# Fitting a nanobody to a DUF5104 domain

How can one binder satisfy a surface that is both oily and charged? This site on a DUF5104 domain-containing protein from Eubacteriales sets methionines and aromatic rings among acidic side chains, across several strands, a helix and a loop. Covering nonpolar groups is generally favorable, but any polar group that loses its water along the way needs a new partner.

Target sequence: MFSQNSKKDIEDINKQISSFFEFIDGDIQEYSGDCASSSENNNGNKRIELDGMYHISTSKNEYYLNFYMVYKADDVPSDIGLSKIEIATEQTVNRENFMWDTSENGIFVVRE

Starting nanobody (VHH): EVQLVESGGGLVQAGGSLRLSCVASGIRLSIHIMAWYRQPPGNERDWVATIILEKLTYADSVKGRFTVSRDNAKNTLYLQMNSLEPEDTATYYCWDKNKKIWGQGTLVTVSS

This is the structural model for those sequences.
Amino acid sequence: MFSQNSKKDIEDINKQISSFFEFIDGDIQEYSGDCASSSENNNGNKRIELDGMYHISTSKNEYYLNFYMVYKADDVPSDIGLSKIEIATEQTVNRENFMWDTSENGIFVVRE
Amino acid sequence: EVQLVESGGGLVQAGGSLRLSCVASGIRLSIHIMAWYRQPPGNERDWVATIILEKLTYADSVKGRFTVSRDNAKNTLYLQMNSLEPEDTATYYCWDKNKKIWGQGTLVTVSS
């Protein structure tokens, strides 16, 4: 579930989900990756974030997927939930100027 | 707070070797796209190398001479520079492509 701080309406999210699955070509064969948590405490208010990255191999292409979510946010409960998923082909990720786009929450295909 | 701190720069003669370190705090390097860049005096920053999960890519100008590695236990990224040439003179920066955060840089000067 996306966080309440993600202000996109349901129609926009549905379009992003559709674009995400249309972007993935072929059948998923393998995936590997990891995630890690980070935490901070500000005067008794705890925040726990998770981020991760996965490599996905399909029968036709290779992809990298990046995600970010907030597991606990005492000061800002509306942040709790999945904030962002981004996906790009391996070719796109290998470009020297590639960066994940962190400007908005949602599900994004990163092209070039 | 996320920080990247480079070290290991200095003066070295052409043909010599140097190893740079980038120590990270506030993130886990292993699940971010990390890169080395360099900025020659009076010039723009140039891409040197990228690490994503276990995959490494290098700029043509440094292939075979520079090697990136990562020590996950120390949360440290390394750049091993061999067969240094005067044109390698630059300030070298560690870059987190997920957080869009630069380190402060470490100066490498290669004398002829």
């Amino acid at each position: 579930m996306f966080s309440q701080n993600s202000k996109k309406d349901i129609e926009d999210i549905n379009k992003q989900i559709s674009s995400f699955f249309e972007f993935i070509d072929g059948d998923i064969q393998e995936y590997s990756g990891d995630c890690a948590s980070s935490s901070e405490n500000n005067n008794g208010n705890k925040r726990i974030e998770l981020d991760g990255m996965y490599h996905i191999s399909t029968s036709k292409n290779e992809y990298y997927l990046n995600f970010y979510m907030v597991y606990k946010a005492d000061d800002v409960p509306s942040d709790i939930g999945l904030s962002k998923i981004e996906i790009a082909t391996e070719q796109t990720v290998n470009r020297e100027n590639f960066m994940w786009d962190t400007s908005e929450n949602g599900i994004f295909v990163v092209r070039e | 707070e996320v920080q990247l701190v480079e070290s290991g720069g200095g003066l070295v003669q052409a043909g010599g070797s140097l190893r740079l370190s980038c120590v990270a705090s506030g993130i886990r390097l292993s699940i971010h796209i990390m890169a080395w860049y360099r900025q020659p005096p009076g010039n723009e920053r140039d891409w040197v190398a990228t690490i994503i999960l276990e995959k490494l890519t290098y700029a043509d100008s440094v292939k075979g001479r520079f090697t990136v590695s990562r020590d996950n236990a120390k949360n440290t990224l390394y750049l091993q520079m061999n067969s240094l040439e005067p044109e390698d003179t630059a300030t070298y920066y560690c870059w987190d492509k997920n957080k869009k955060i630069w380190g402060q840089g470490t100066l490498v000067t290669v004398s002829s």

Residues are numbered sequentially along each chain, without an antibody numbering scheme. None of these binders has been made or assayed, and every structure and binding effect here is a prediction. Each variant is built on and compared with the parent, the best design up to that point. Mutations always refer to the binder.

## CDR2 and CDR3 beside the target's methionines

I52L, in CDR2, scores below the parent. The binder's isoleucine rests against target M53, Y64 and V93, whereas the leucine variant cannot be placed reliably on the target. The two side chains differ only in where they branch, which suggests that shape matters here as well as hydrophobicity.

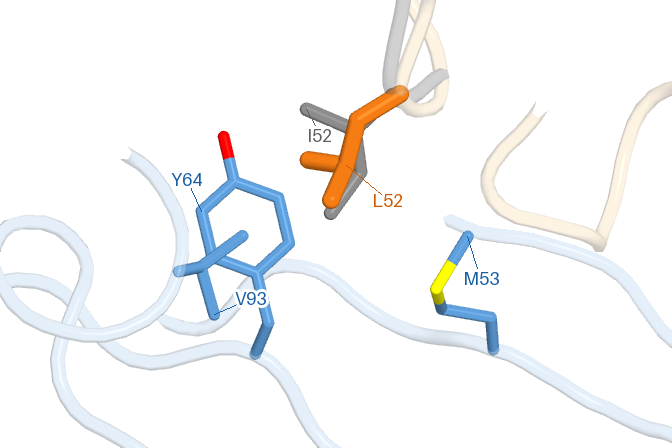
I52L near target M53, Y64 and V93, with the old side chain in gray, the new one in orange and target residues in blue. Only one of the repeated predictions is pictured each time, with dashes for its possible hydrogen bonds; some don't hold up in repeat predictions, and the text doesn't count them.

With K100N in CDR3, computed binding goes up. Asparagine lies against target M99, as lysine did. Nearby, binder K97 gains a backbone-to-backbone hydrogen bond with target W100, while binder K55 stops packing against target E90. The shorter, neutral side chain may let CDR3 settle more closely along the target loop. This variant becomes the parent.

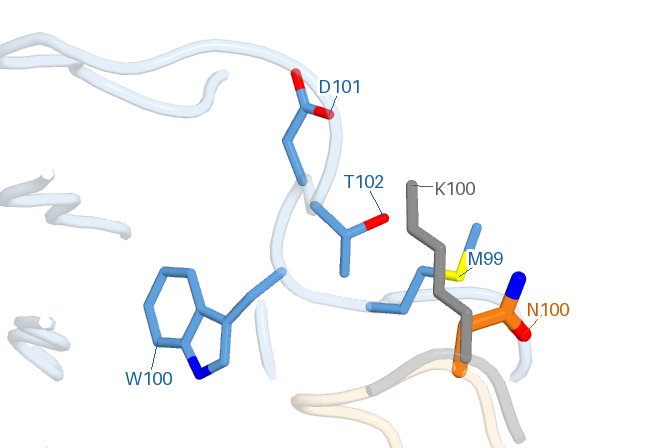
K100N beside target M99, W100, D101 and T102.

## The target's strands and loop

Combining I31S in CDR1 with K97T in CDR3 brings computed binding down. Binder I31 covers target D34, C35, A36 and D51, of which serine keeps only D51. Binder K97 hydrogen-bonds to the backbone of target E96 and F98 and lies against F98 and M99, while threonine merely grazes the latter two. A new hydrogen bond from binder S30 to target D34 does not make up the difference, and either mutation could be responsible.

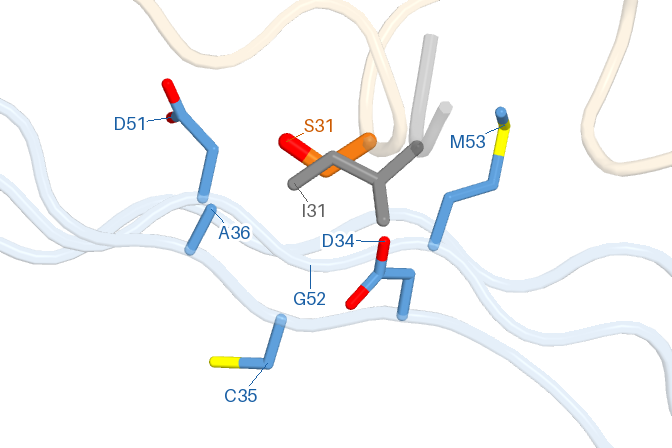
I31S with target D34, C35, A36, D51 and M53.

I31A on its own scores level with the parent. Alanine retains contact only with target D34, but binder S30 now hydrogen-bonds to that aspartate, binder L53 reaches target G33, and binder K99 forms a salt bridge with target D51. These gains may offset the lost packing. The parent keeps its isoleucine.

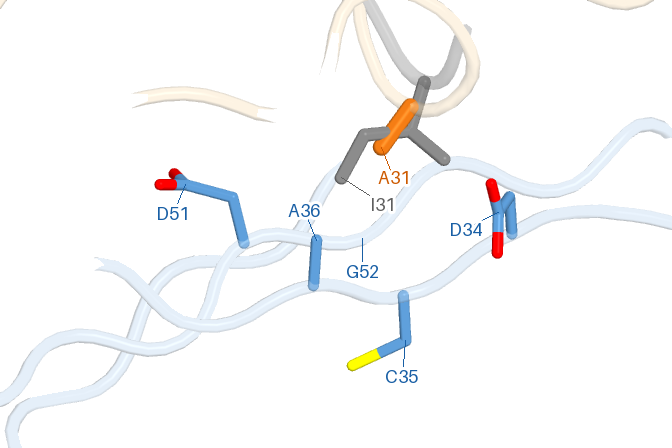
I31A next to target D34, C35, A36 and D51.

K97M scores far below the parent. Methionine is about as long as lysine and still packs against the target loop, at M99 and W100, but the hydrogen bonds to the loop's backbone disappear. Binder Y37, N98 and N100 also lose contacts. The likely lesson is that lysine's ammonium group, a good donor to backbone carbonyls, holds this region in place.

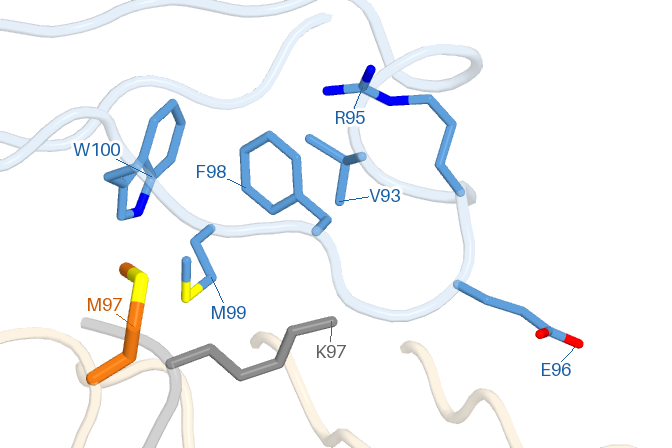
K97M against the target loop from R95 to W100.

Computed binding drops with W95S, also in CDR3. The binder's tryptophan lies against target M99, while serine makes no lasting contact. Binder K97 also loses its hydrogen bonds to the backbone of target E96 and F98, so the large ring probably both covers the methionine and helps position the lysine.

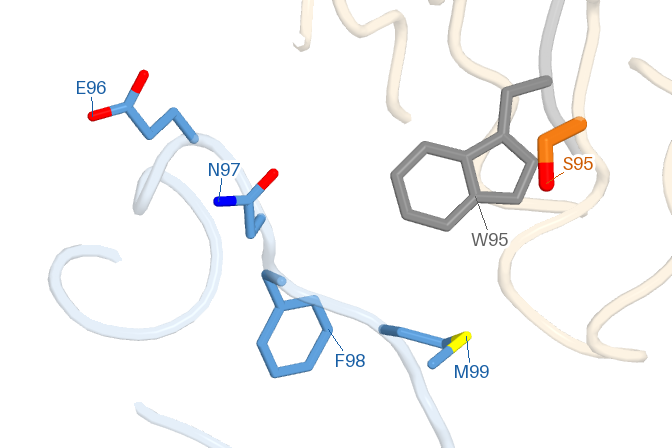
W95S near target E96, N97, F98 and M99.

## The hydrophobic patch and its borders

I52G sends computed binding sharply down. With no side chain, the position gives up target M53, Y64 and V93, and binder I33 loses touch with target F98. Glycine probably leaves a gap and loosens CDR2. Taken with the leucine result, this points to a need for both the bulk and the shape of isoleucine.

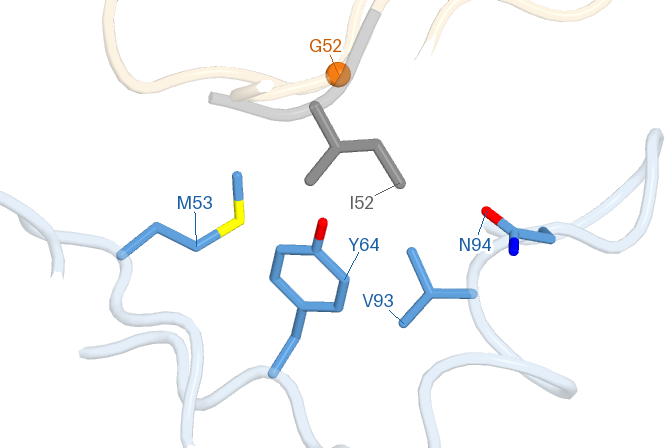
I52G facing target M53, Y64, V93 and N94.

The pair I33L in CDR1 and L53S in CDR2 scores below the parent. Binder I33 touches target M53, F98 and W100; leucine keeps F98 but trades the other two for V93. Binder L53 covers target M53 and Y64, whereas serine only brushes M53. Both mutations uncover part of the same methionine, and their effects cannot be separated.

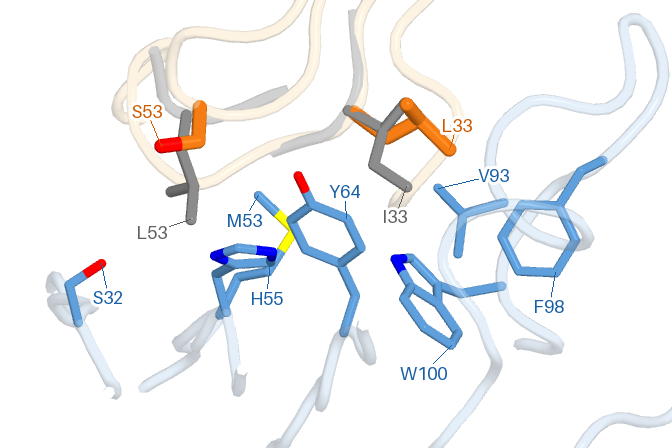
I33L and L53S among target M53, Y64, V93, F98 and W100.

For I31D, computed binding goes down. Aspartate still touches target D34 and C35 but loses A36 and D51, and it puts a negative charge close to that of target D34. Since alanine loses more packing without a penalty, repulsion is the likelier cause. Binder K99 again pairs with target D51, apparently without compensating.

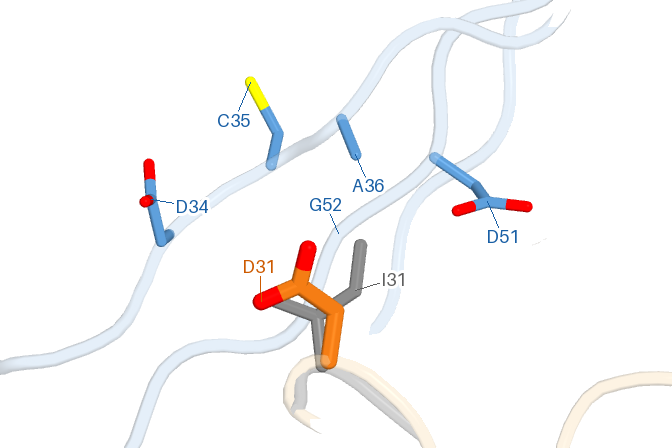
I31D beside target D34, C35, A36 and D51.

A variant carrying G26A in CDR1 and K97L scores well below the parent, by a large margin. Binder G26 only skims target S38, while binder K97 makes several hydrogen bonds to the target loop. The variant has no dependable docked structure, so its contacts cannot be read. Losing the lysine is the natural suspect after K97M, though G26A is not tested separately.

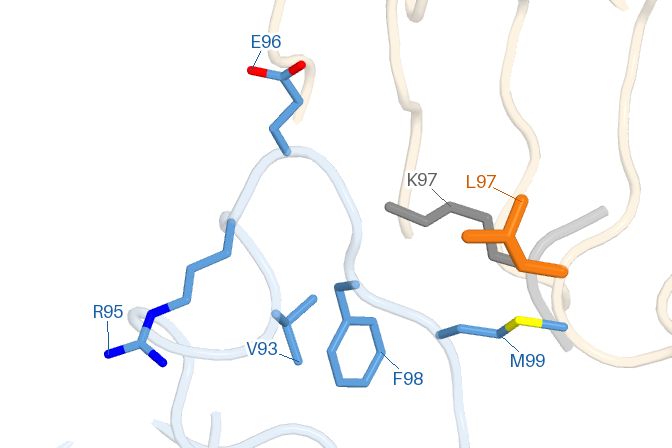
K97L with target V93, R95, E96, F98 and M99.

I33F produces a steep fall in computed binding. Like leucine at this position, phenylalanine contacts target V93 and F98 and leaves M53 and W100. Here the mutation stands alone, so the loss belongs to position 33. Isoleucine, which branches next to the backbone, seems to fit among target M53, F98 and W100 in a way that neither replacement reproduces.

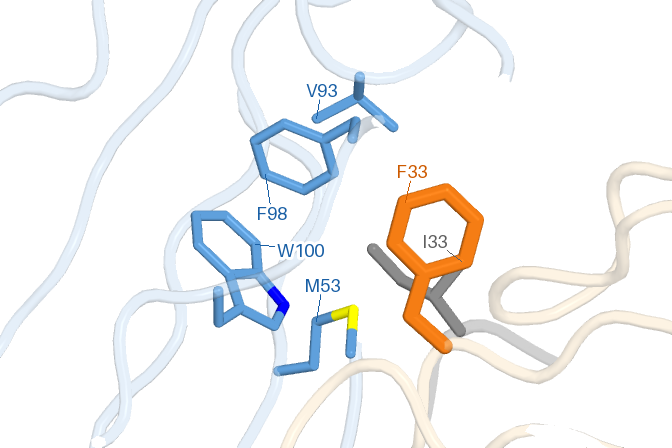
I33F among target M53, V93, F98 and W100.

## The polar side chains of CDR3

Together, K97L and N98L score far below the parent. Binder N98 normally hydrogen-bonds to target N66 and lies against target W100, right beside the bonds that binder K97 makes to the loop. Leucine side chains can supply none of these hydrogen bonds, and no trustworthy binding arrangement emerges. The share due to each mutation is unknown.

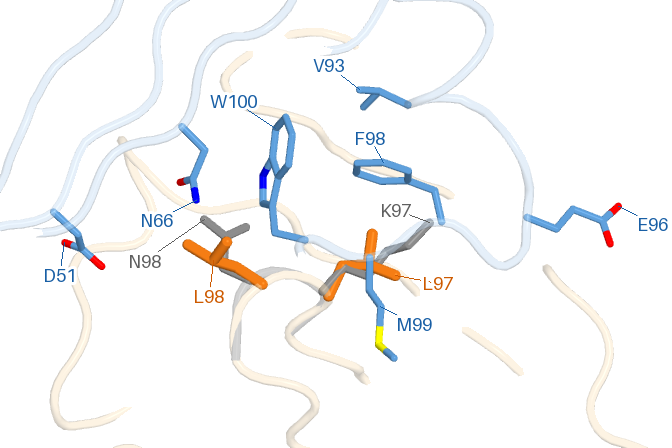
K97L and N98L, laid onto the parent's pose, near target N66, E96, F98, M99 and W100.

Computed binding also plunges with N98F alone, and again the model cannot settle on a complex. An aromatic ring might look like a good neighbor for target W100, but it cannot replace the amide's hydrogen bond to target N66 and may be too large for the space.

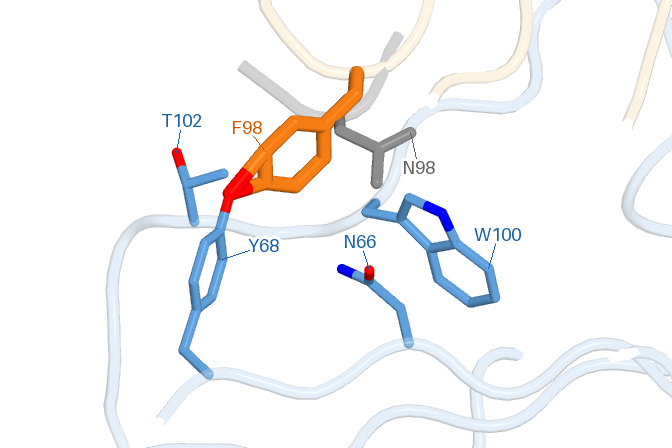
N98F near target N66, Y68, W100 and T102.

M34I in CDR1 with K99R in CDR3 scores above the parent. Binder position 34 has no steady target contact before or after. At position 99, lysine only loosely approaches target E49, D51, Y68 and T102, whereas arginine forms salt bridges with both E49 and D51. Binder Y37 also gains a hydrogen bond to target N97. Arginine's broad guanidinium group suits a pair of carboxylates and is the plausible source of the gain, although M34I could contribute from within the fold. Both mutations pass into the new parent.

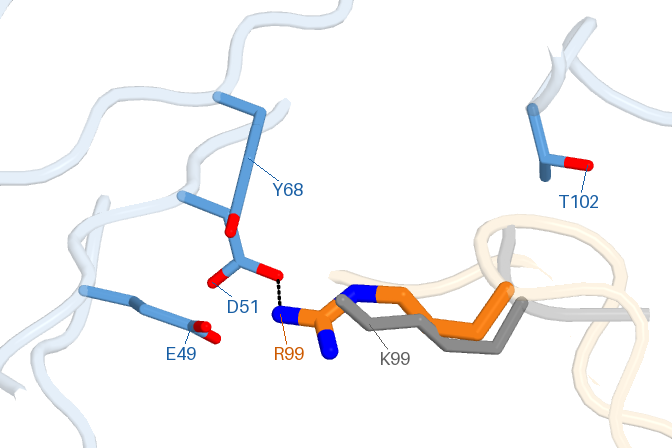
K99R with target E49, D51, Y68 and T102.

## CDR1 and CDR2 along the strands

I31V raises computed binding. Valine touches the same target residues as isoleucine, D34, C35, A36 and D51, and binder Y37 loses its recent bond to target N97, so the contacts do not explain the gain. Valine may simply preserve the coverage that alanine gives up while fitting more easily than isoleucine. It is carried forward in the parent.

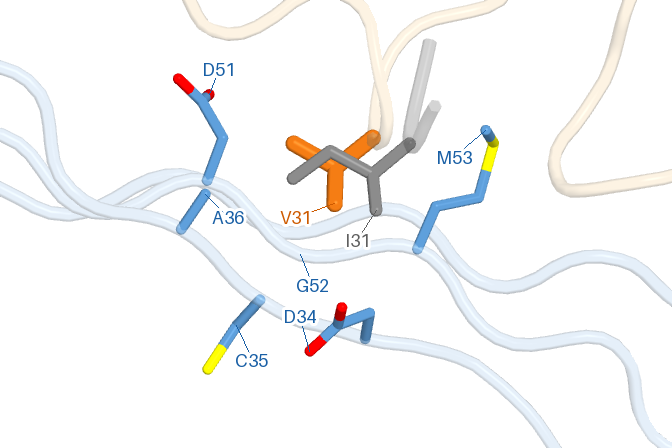
I31V over target D34, C35, A36 and D51.

With R28Y in CDR1 and L53N, computed binding goes down heavily. Tyrosine rests on target A36 just as arginine did, though it removes a positive charge near an acidic surface. Binder L53 now spans target G33, M53, Y54 and Y64, and asparagine keeps only a faint contact with M53. That lost packing echoes L53S and is the more visible explanation, but neither replacement of the leucine is tested alone.

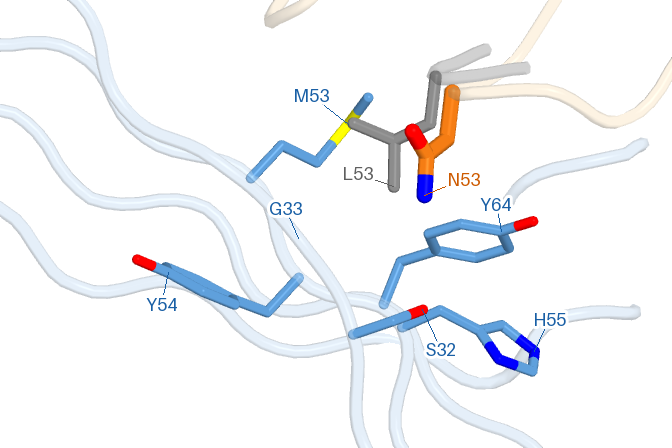
L53N near target G33, M53, Y54, H55 and Y64.

E54D and L56P, both in CDR2, leave computed binding essentially unchanged. Neither position engages the target consistently before or after mutation, which probably explains why even a proline is tolerated. The parent stays as it is.

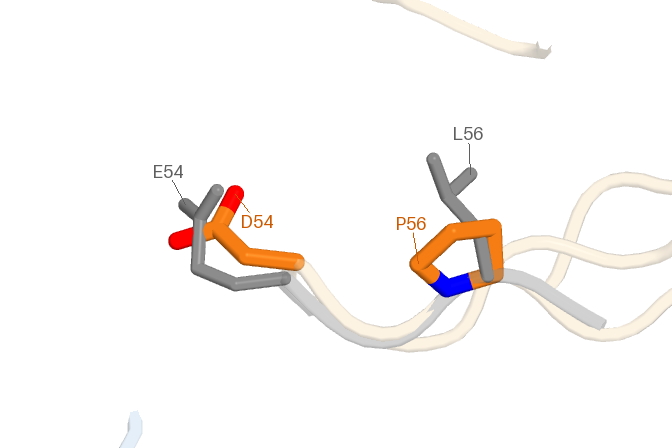
E54D and L56P, with no target residue close enough to be drawn.

N98D scores below the parent. Aspartate has nearly the shape of asparagine and stays against target W100, but the hydrogen bond to target N66 is gone. Aspartate lacks the amide's donor group and adds negative charge at an acidic site. With the leucine and phenylalanine variants, this suggests that the position needs a compact, neutral hydrogen-bonding group.

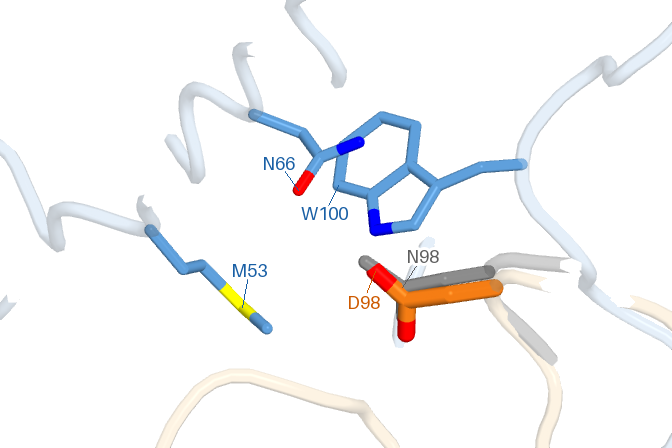
N98D beside target M53, N66 and W100.

G26K scores about even with the parent. The binder's backbone at this position hydrogen-bonds to target S38 with either residue, and lysine adds a salt bridge to target E40. An ion pair at the rim competes with water and restrains a flexible side chain, which may be why it brings no clear benefit. Glycine is retained.

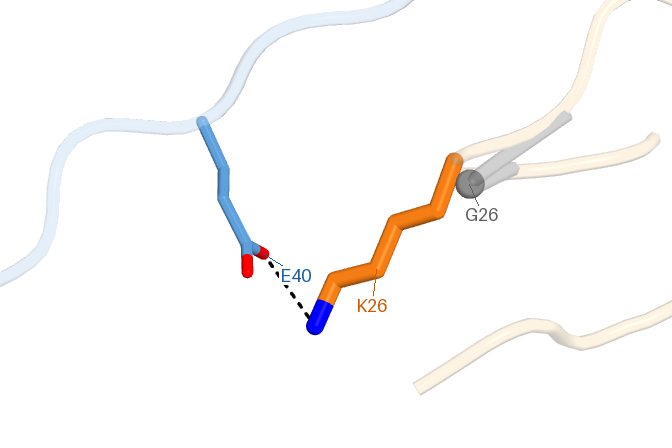
G26K next to target E40.

## What this target wants

The best design overall carries I31V, M34I, K99R and K100N. It scores far above the starting nanobody, and its interface is predicted with confidence.

Final sequence: EVQLVESGGGLVQAGGSLRLSCVASGIRLSVHIIAWYRQPPGNERDWVATIILEKLTYADSVKGRFTVSRDNAKNTLYLQMNSLEPEDTATYYCWDKNRNIWGQGTLVTVSS

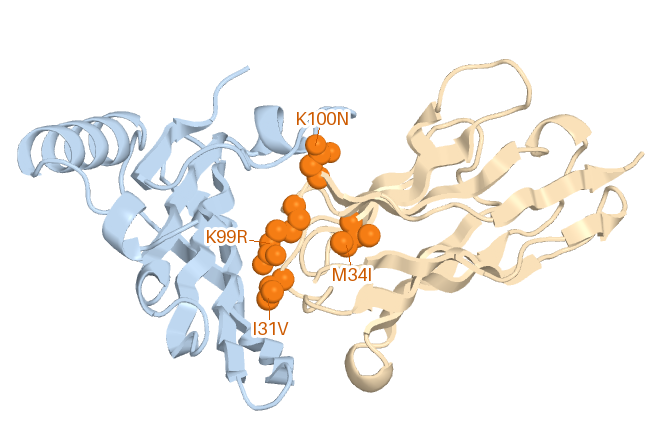
The final complex, with the target in pale blue, the binder in pale orange and the side chains that differ from the start as orange spheres.

The predictions favor closely fitted aliphatic side chains around target M53: isoleucine at binder positions 33 and 52 and, on the evidence of paired mutations, leucine at 53. Over target D34, C35, A36 and D51, they favor a small branched residue at binder position 31, with valine the best of those tried.

Along the target loop, the models prefer lysine at binder position 97 to hydrogen-bond with the backbone, tryptophan at 95 to cover target M99, and asparagine over lysine at 100. They also favor asparagine at binder position 98 to pair with target N66. Arginine at 99, introduced together with M34I, bridges target E49 and D51.

The predictions argue against acidic residues at binder positions 31 and 98, hydrophobic replacements at 97 and 98, and reshaping the isoleucines at 33 and 52. The changes tried at binder positions 54 and 56 and the extra salt bridge from 26 are tolerated, but add little to computed binding.